# Designing a minibinder against a helix and strand of a bacterial cytoplasmic protein

An aspartate on one of the target's helices was the most distinctive residue of this site, a charged hydrogen-bond acceptor beside a hydrophobic patch of methionine and valines. The target was a bacterial cytoplasmic protein, possibly a single domain of it, and the binder was a 93-residue minibinder.

Target sequence: MSEAEGKEKLQMSMDPNNLYREDIFTDFKVGRIRQLTPVRVDGGPDKNRKLVFIGETQVRISTNDIIPVQCDIDARNLMEAIEKFPEAVHLQMDRMVKEAQELKRQSESRIIVPGK

Starting binder sequence: QNIRVYFEEESVDENGNPVYIFDVDLDGNGVIDFPVRVTVIPSKYSLLLYVTIDLPPEEQQYIFLLPADQGYSEEELIEELQEIIRDLVRELQ

Folding the sequences together gives this model.
């Protein structure tokens, strides 16, 4: 038994150079926007990184099945993020359907023929 | 089993999206209990459905994502919407 041979590193370490202050904005109807403001470890602004906006909503795929939808919104400020929110979430929803249909098609078309 | 959903009207909202109006009869007795409005936002692979039920004291809205990469005829879509409304109303009771 070697004390060094089974090493496996868990990636639970928070990166102090990639910190954001998060603000959450919601209208209590369509969803919410998460505004991520880059900050230094001391909490002051990090002028070298850009704001990040994430749009979030929920959608039903059946009466009882609700799934989360999350996507980046390419915006420079909150008003622009609000204006772009409908298109951004709609595009993400459509992408999710496309990916689900592609996976289903691949699963249905697999045929294994035994050799010999 | 007794829930009946009747298609009543097709219109268009201010953004050009199709709107379908349905009347719901909860117990099949011929008396309409409430209307349901469905606004359809189409995309390449899906339809986003805003289902609005007008039941006082407040309107309730449900958002459904319907895969539609093959497209629907209008008749097929109306039939699908009727089924979605029937299932939703059944669960709300």
């Amino acid at each position: 038994m070697s004390e060094a041979e089974g090493k496996e590193k868990l990636q639970m370490s928070m990166d102090p150079n990639n910190l954001y202050r998060e603000d959450i904005f919601t209208d209590f109807k369509v969803g919410r926007i998460r505004q991520l403001t880059p900050v230094r470890v001391d909490g002051g602004p990090d002028k070298n990184r850009k704001l990040v906006f994430i749009g979030e909503t929920q959608v039903r795929i059946s009466t009882n099945d609700i799934i989360p939808v999350q996507c980046d919104i390419d915006a420079r400020n909150l008003m622009e993020a609000i204006e772009k929110f409908p298109e951004a979430v709609h595009l993400q929803m459509d992408r999710m359907v496309k990916e689900a249909q592609e996976l289903k098609r691949q699963s249905e078309s697999r045929i294994i023929v035994p050799g010999k | 089993q007794n829930i009946r959903v009747y298609f009543e009207e097709e219109s268009v909202d201010e953004n050009g999206n199709p709107v379908y109006i349905f009347d719901v009869d909860l117990d099949g007795n011929g008396v309409i209990d409430f209307p349901v409005r469905v606004t359809v936002i189409p995309s390449k692979y899906s339809l986003l459905l805003y289902v609005t039920i007008d039941l006082p004291p407040e309107e309730q809205q449900y958002i459904f994502l319907l895969p539609a990469d093959q497209g629907y005829s209008e008749e097929e879509l109306i039939e699908e919407l009727q089924e979605i409304i029937r299932d939703l109303v059944r669960e709300l009771q």

All structures and outcomes here were computed, with each effect judged by comparing predicted interfaces, and none was measured. Every substitution was made in the binder, on the running best design.

At the start, the binder's Tyr45 and Ser46 hydrogen bonded to that aspartate, the target's Asp94. The binder's Ile63 and Leu65 paired backbone to backbone with the target's Arg60, joining a strand from each protein. Between these polar contacts, binder side chains covered the target's Val59, Met93 and Val97.

## The hydrophobic patch and the paired strands

Trial 1, L65F, was predicted to bind far worse. The binder's Leu65 had rested against the target's Val59, Met93 and Val97 while its backbone bonded to Arg60. With phenylalanine, no reliable complex emerged. Since the side chain stayed hydrophobic, shape was the likely problem: a rigid ring may not fit between the target's strand and helix without disturbing the strand pairing.

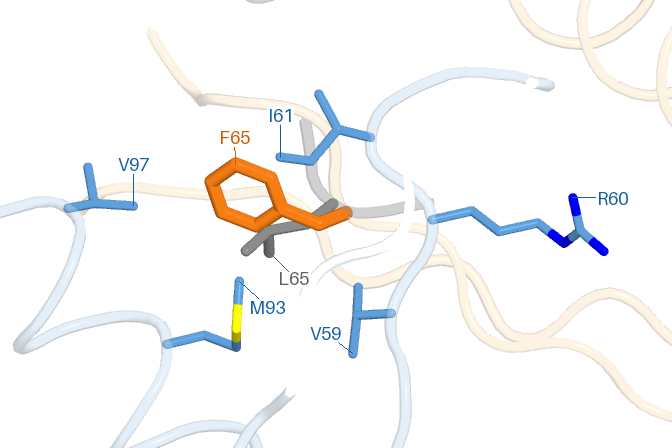
L65F beside the target's Val59, Arg60, Met93 and Val97, with the old side chain in gray, the new one in orange and target residues in blue. The close-ups each come from a single predicted structure, whose polar contacts are dashed; only those that persist from model to model count as bonds in the text.

Trial 2 combined L48H+L88V, and predicted affinity fell. On the binder's fourth strand, Leu48 had touched the target's Met93. Histidine kept that contact, reached His90 and hydrogen bonded to Asp94, but the binder's Tyr45 and Ser46 lost their backbone bonds to the same aspartate. The new bond may have come at the expense of better ones. Position 88, on the binder's helix, only grazed the target's Thr63 before and after, though its part in the decline could not be separated.

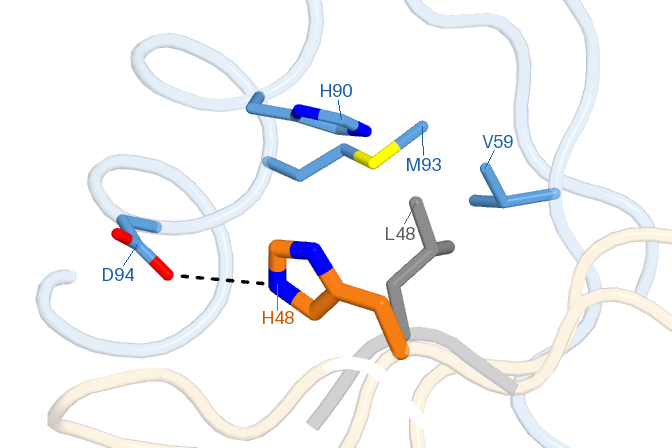
L48H with the target's Val59, His90, Met93 and Asp94.

With L48Q+P67R+D69Q in trial 3, the modelled interaction became much weaker. The binder's Leu48 had lain against the target's Met93, Pro67 had been at the fringe of Val97 and Gln101, and Asp69 had touched Gln101. The variant could not be placed with confidence. Polar side chains beside the hydrophobic patch were a plausible cause, but no single substitution could be blamed.

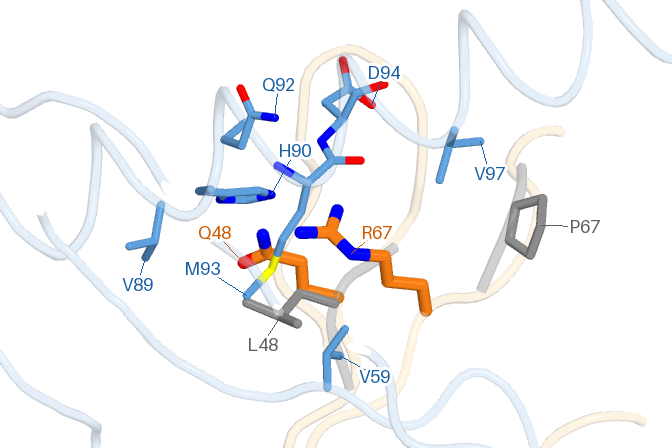
L48Q and P67R laid onto the earlier design's pose, near the target's His90, Met93, Asp94 and Val97.

Trial 4, I63N+F64Q+L88I, underperformed badly in silico. The binder's Ile63 had covered the target's Val59, and Phe64 had lain across Arg60, Ser62 and Thr63, while Leu88 was peripheral. No dependable binding mode remained. Two neighboring amides probably stripped the pairing strand of its hydrophobic support, and asparagine is also a poor strand former.

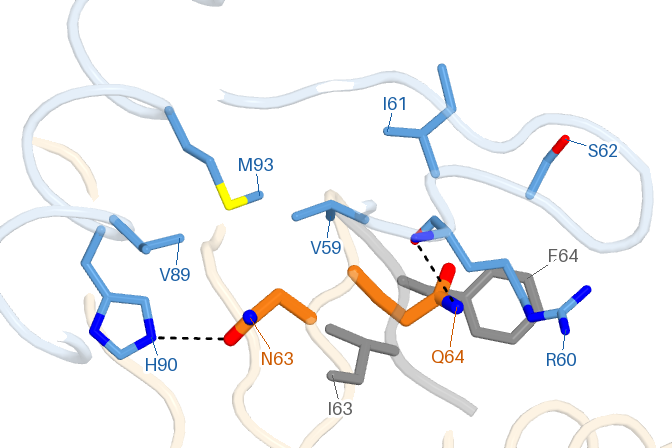
I63N and F64Q near the target's Val59, Arg60, Ser62 and Met93.

## The loop over Asp94

Predicted affinity dropped sharply in trial 5, with Y45R+F64I+D87L. The binder's Tyr45 had spread its ring along the target's Asp94, Val97 and Lys98. Arginine would replace that flat surface with a positive charge near the lysine, while isoleucine would offer the target's strand less cover than Phe64 had. The binder's Asp87 had only skimmed the target's Thr63. The model found no convincing pose, so these explanations remained inferences.

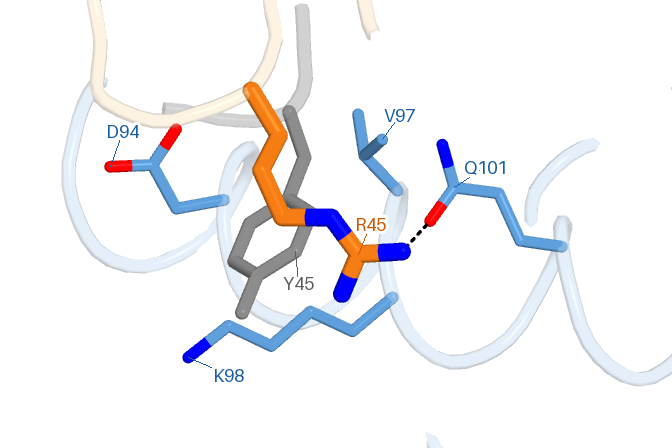
Y45R with the target's Asp94, Val97, Lys98 and Gln101.

Trial 6, K44E+Y45K, was also predicted to bind much worse. The binder's Lys44 had made only marginal contact with the target's Asp94, but glutamate there would bring like charges close together. Lysine at 45 again removed the aromatic ring from the target's helix. Either could explain why the complex no longer formed with confidence.

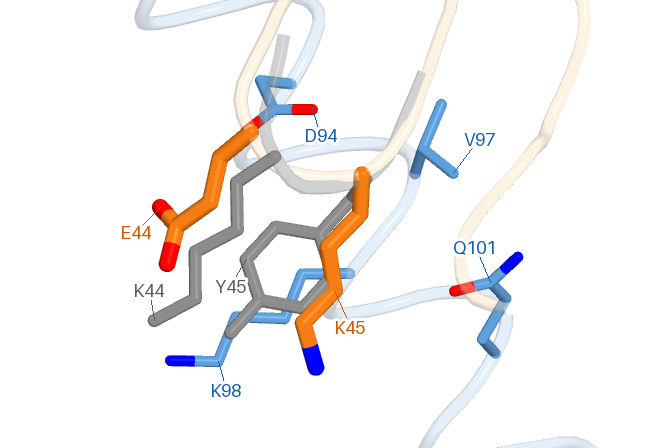
K44E and Y45K laid onto the earlier design's pose, beside the target's Asp94, Val97, Lys98 and Gln101.

## The rim near Arg60 and the supporting fold

Y62F, in trial 7, left predicted affinity essentially unchanged. Either ring at this position on the binder's pairing strand merely brushed the target's Arg60, suggesting that the hydroxyl contributed little. A salt bridge appeared between the binder's Glu91 and that arginine without a clear benefit, and the starting design remained the running best.

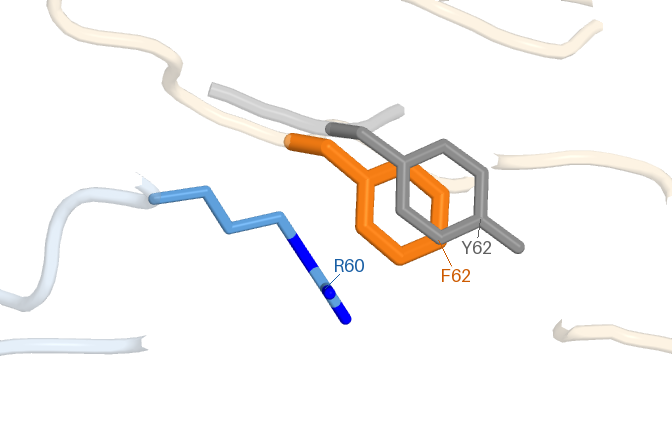
Y62F beside the target's Arg60.

Trial 8, F22Y, outperformed the running best in silico and was carried forward. Position 22, on the binder's second strand, had no consistent contact with the target as either residue, so direct contacts did not explain the gain. The added hydroxyl may have acted through the binder's own fold. In this design, the binder's Leu48 touched the target's His90 as well as Met93, and the binder's Tyr50 hydrogen bonded to His90.

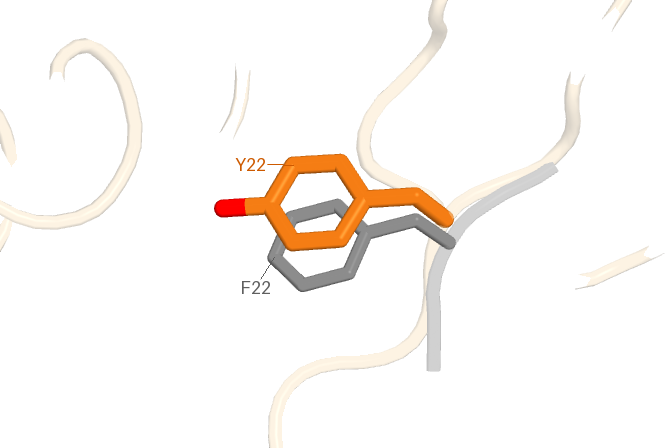
F22Y, with no target residue close enough to be drawn.

In trial 9, Y45E+I63Y made the modelled interaction far weaker. Glutamate replaced the binder's ring over the target's helix and put a negative charge near Asp94. Tyrosine asked the space beside the target's Val59 to accept something much larger than isoleucine. No trustworthy pose resulted. Tyr45 had now been exchanged for both positive and negative residues with similar results, though always alongside other substitutions.

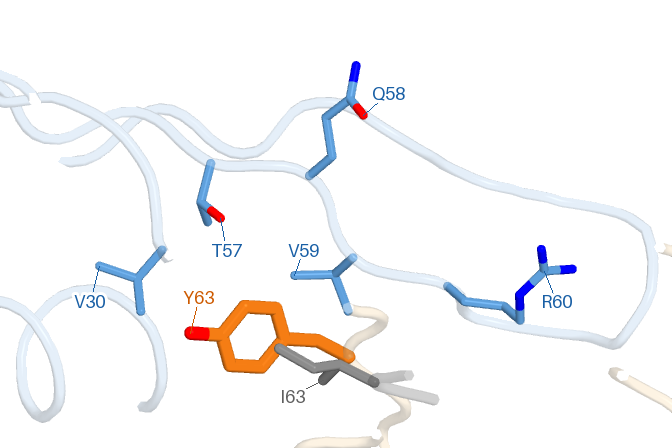
I63Y with the target's Val30, Thr57, Gln58, Val59 and Arg60.

Trial 10 introduced Y62W+L88F and was predicted to bind far worse. The binder's Tyr62 and Leu88 had both been at the edge of the target's Arg60, with Leu88 also near Thr63. Such light contacts did little to explain why the model could no longer settle on a complex. The larger rings may have crowded the binder's own strand and helix.

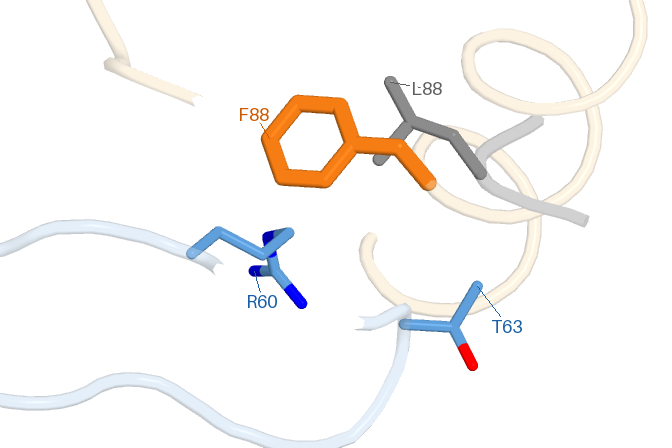
L88F near the target's Arg60 and Thr63.

## Around His90, Met93 and Val59

Trial 11, L48F+I63V, lowered predicted affinity. The binder's Phe48 still met the target's His90 and Met93, and Val63 kept both the contact with Val59 and the backbone bond to Arg60. Nearby, the binder's Ser46 came away from the target's Val97, while Ser43 gained a bond to Asp94 and Glu91 a salt bridge to Arg60. More bulk at 48 or less at 63 may have loosened the fit despite these polar additions.

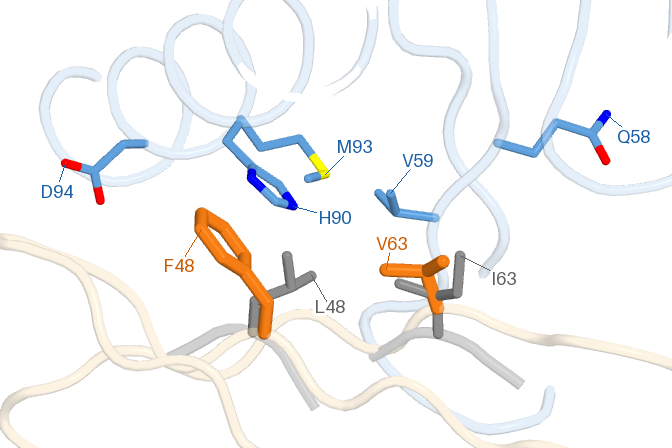
L48F and I63V with the target's Gln58, Val59, His90, Met93 and Asp94.

I41L alone, in trial 12, produced a large fall in predicted affinity. The binder's Ile41, on its third strand, had no steady target contact in the running best. Leucine touched the target's His90 and formed a backbone hydrogen bond to it. However, the binder's Leu48 lost the target's Met93 and Ser46 lost Val97. The binder apparently shifted toward the histidine, giving up central hydrophobic packing for a contact at the edge.

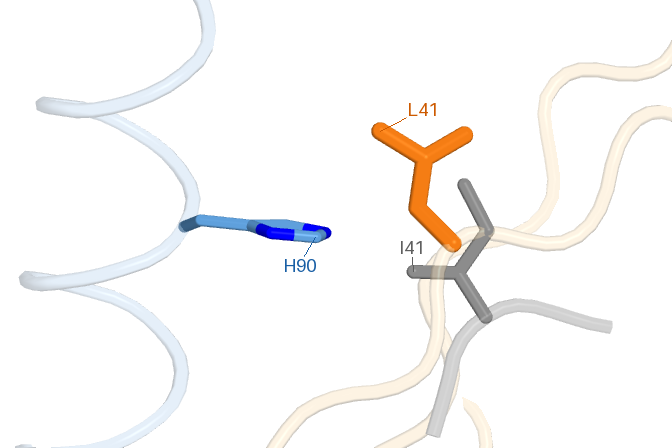
I41L beside the target's His90.

Trial 13, Y62W+I84N, fell far behind the running best in silico. The binder's Tyr62 had scarcely reached the target's Arg60, and Ile84 had scarcely reached Thr63, yet the variant had no reliable pose. Asparagine may have destabilized the binder's helix. Tryptophan at 62 was also suspect, being shared with trial 10, but it was never tested alone.

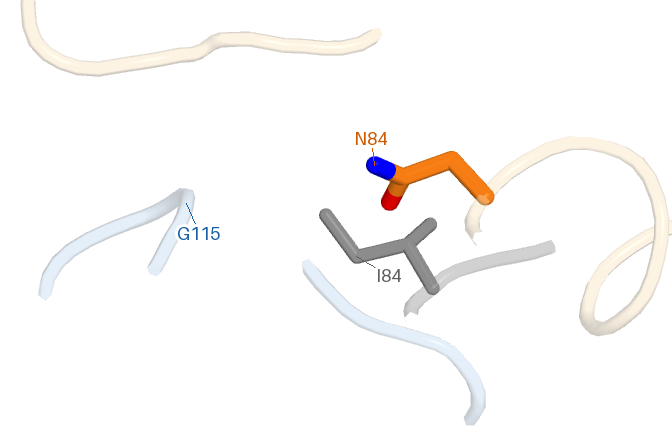
I84N with the target's Gly115.

The modelled interaction weakened greatly with Y50F+F64M+L65A in trial 14. Phenylalanine at 50 removed the hydroxyl that had bonded to the target's His90, methionine replaced the ring lying over Arg60, and alanine was too short to span Val59, Met93 and Val97. No confident complex was obtained. Together with trial 1, this was consistent with a close size requirement at the binder's position 65, though the other substitutions may have contributed.

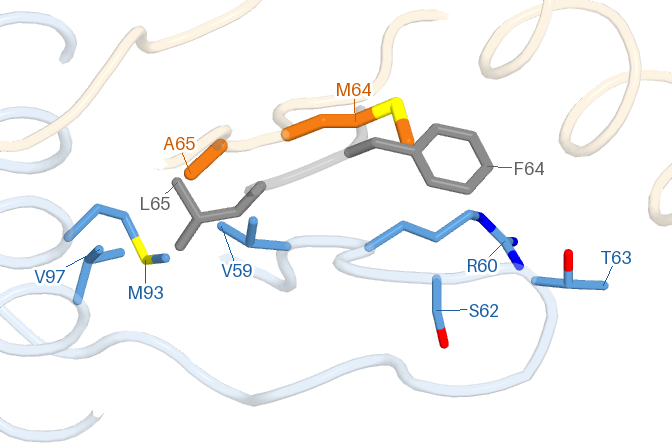
F64M and L65A with the target's Val59, Arg60, Ser62, Thr63, Met93 and Val97.

Trial 15 repeated Y62F, now alongside Tyr22, and predicted binding again held level. The binder's ring still only grazed the target's Arg60, supporting the view that its hydroxyl was dispensable. The substitution was not adopted here.

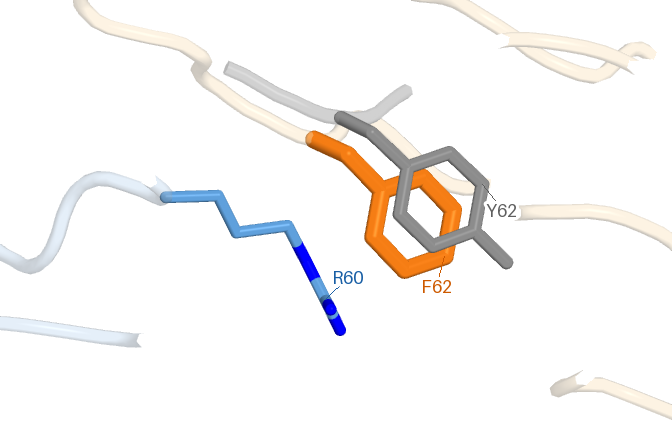
Y62F next to the target's Arg60.

## Along the target's helix and the binder's adjoining strands

Predicted affinity rose in trial 16 with L48I+A68W, which became the running best. The binder's Ile48 retained the target's His90 and Met93, and Trp68 brought a previously uninvolved loop position just within reach of Gln101. The binder's Ile41 also regained contact with His90, and the backbone of Lys44 bonded to Asp94. Isoleucine suits a strand and may have seated this region better, but the gain belonged to the pair.

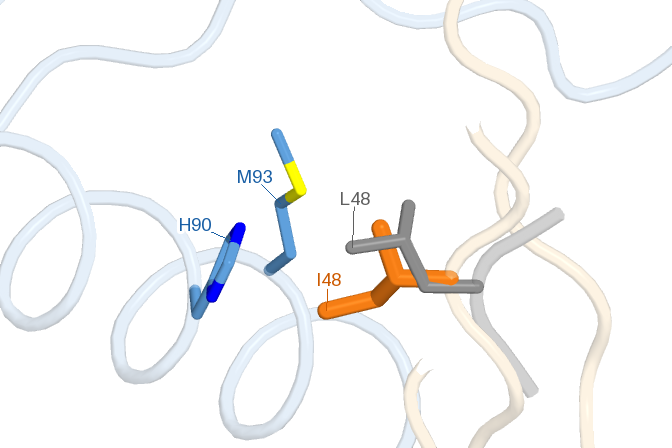
L48I with the target's His90 and Met93.

Trial 17, P67L, was predicted to bind much worse. In the running best, the binder's Pro67 sat against the target's Val97 at the end of the pairing strand. With leucine the model gave no credible complex. Proline's compact ring and restricted backbone probably mattered more than hydrophobicity, an interpretation that also fitted the arginine variant in trial 3.

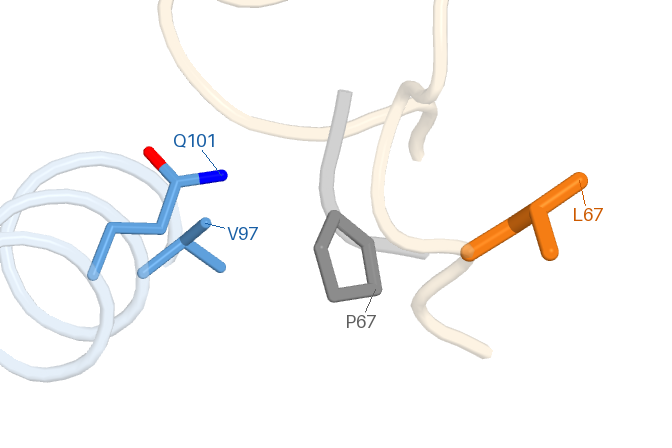
P67L laid onto the earlier design's pose, near the target's Val97 and Gln101.

S46Q underperformed by a wide margin in silico in trial 18. The binder's Ser46 had bonded to the target's Asp94 through both backbone and side chain. Glutamine kept a side-chain bond and the contact with Val97, and added packing and a hydrogen bond to Met93. But the backbone bonds from binder residues 44, 45 and 46 to Asp94 all disappeared. The longer side chain probably pushed the loop off the aspartate, and new polar contacts elsewhere, including a salt bridge from the binder's Glu59 to the target's Lys29, did not compensate.

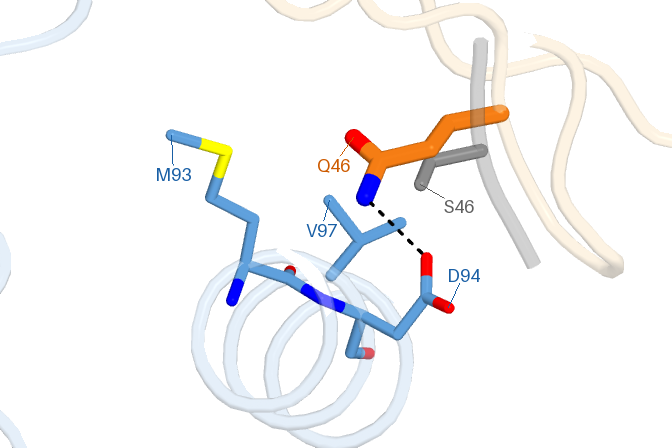
S46Q with the target's Met93, Asp94 and Val97.

Trial 19, P42R+L47I+Y62F, strengthened the modelled interaction and was kept. The binder's positions 42 and 47 had no steady target contact before or after, and position 62 stayed marginal to the target's Arg60. The binder's Ile41 even lost the target's His90, and Tyr45 lost Val97, so the contacts did not account for the improvement. Because Y62F alone had been neutral in earlier backgrounds, the two other strand substitutions were the likelier source, perhaps by steadying the sheet.

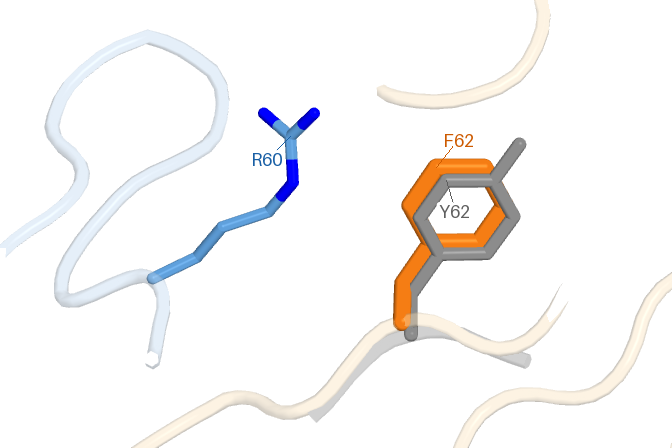
Y62F alongside the target's Arg60.

## What the target wants from a binder

The best design came from trial 19 and carried F22Y+P42R+L47I+L48I+Y62F+A68W. It had a confidently modelled interface and was predicted to bind far better than the start.

Final binder sequence: QNIRVYFEEESVDENGNPVYIYDVDLDGNGVIDFPVRVTVIRSKYSIILYVTIDLPPEEQQFIFLLPWDQGYSEEELIEELQEIIRDLVRELQ

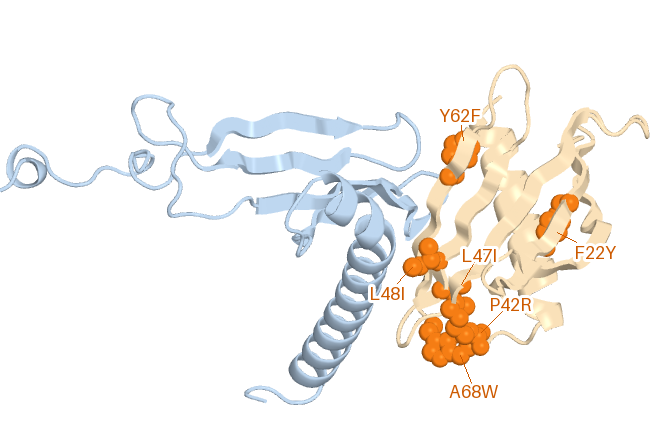
The whole final complex, with the target in pale blue, the binder in pale orange and the side chains that differ from the start as orange spheres.

The predictions favored two backbone anchors. One was a binder loop bonded to the target's Asp94, with a small serine at 46 and, on less isolated evidence, an aromatic residue at 45 lying toward Lys98. The other was a binder strand paired with the target's Arg60, presenting isoleucine at 63 to Val59, phenylalanine at 64 to Arg60, and leucine at 65 to Val59, Met93 and Val97. They also favored keeping proline at binder position 67, isoleucine at 41, and a medium aliphatic residue at 48 against the target's His90 and Met93. At the margins of the final interface, the binder's Tyr50 bonded to the target's His90, and its Asp87 and Glu91 rested on Thr63.

The predictions argued against extra bulk at binder positions 46 and 65 and, more tentatively, against charge at 45, polar residues over the hydrophobic patch and tryptophan at 62. New hydrogen bonds did not pay when the backbone bonds to Asp94 or the packing on Met93 and Val97 were lost. Every improved design left both anchors in place and included a substitution at a position with no steady target contact, so the predictions favored preserving the anchors and refining the fold around them.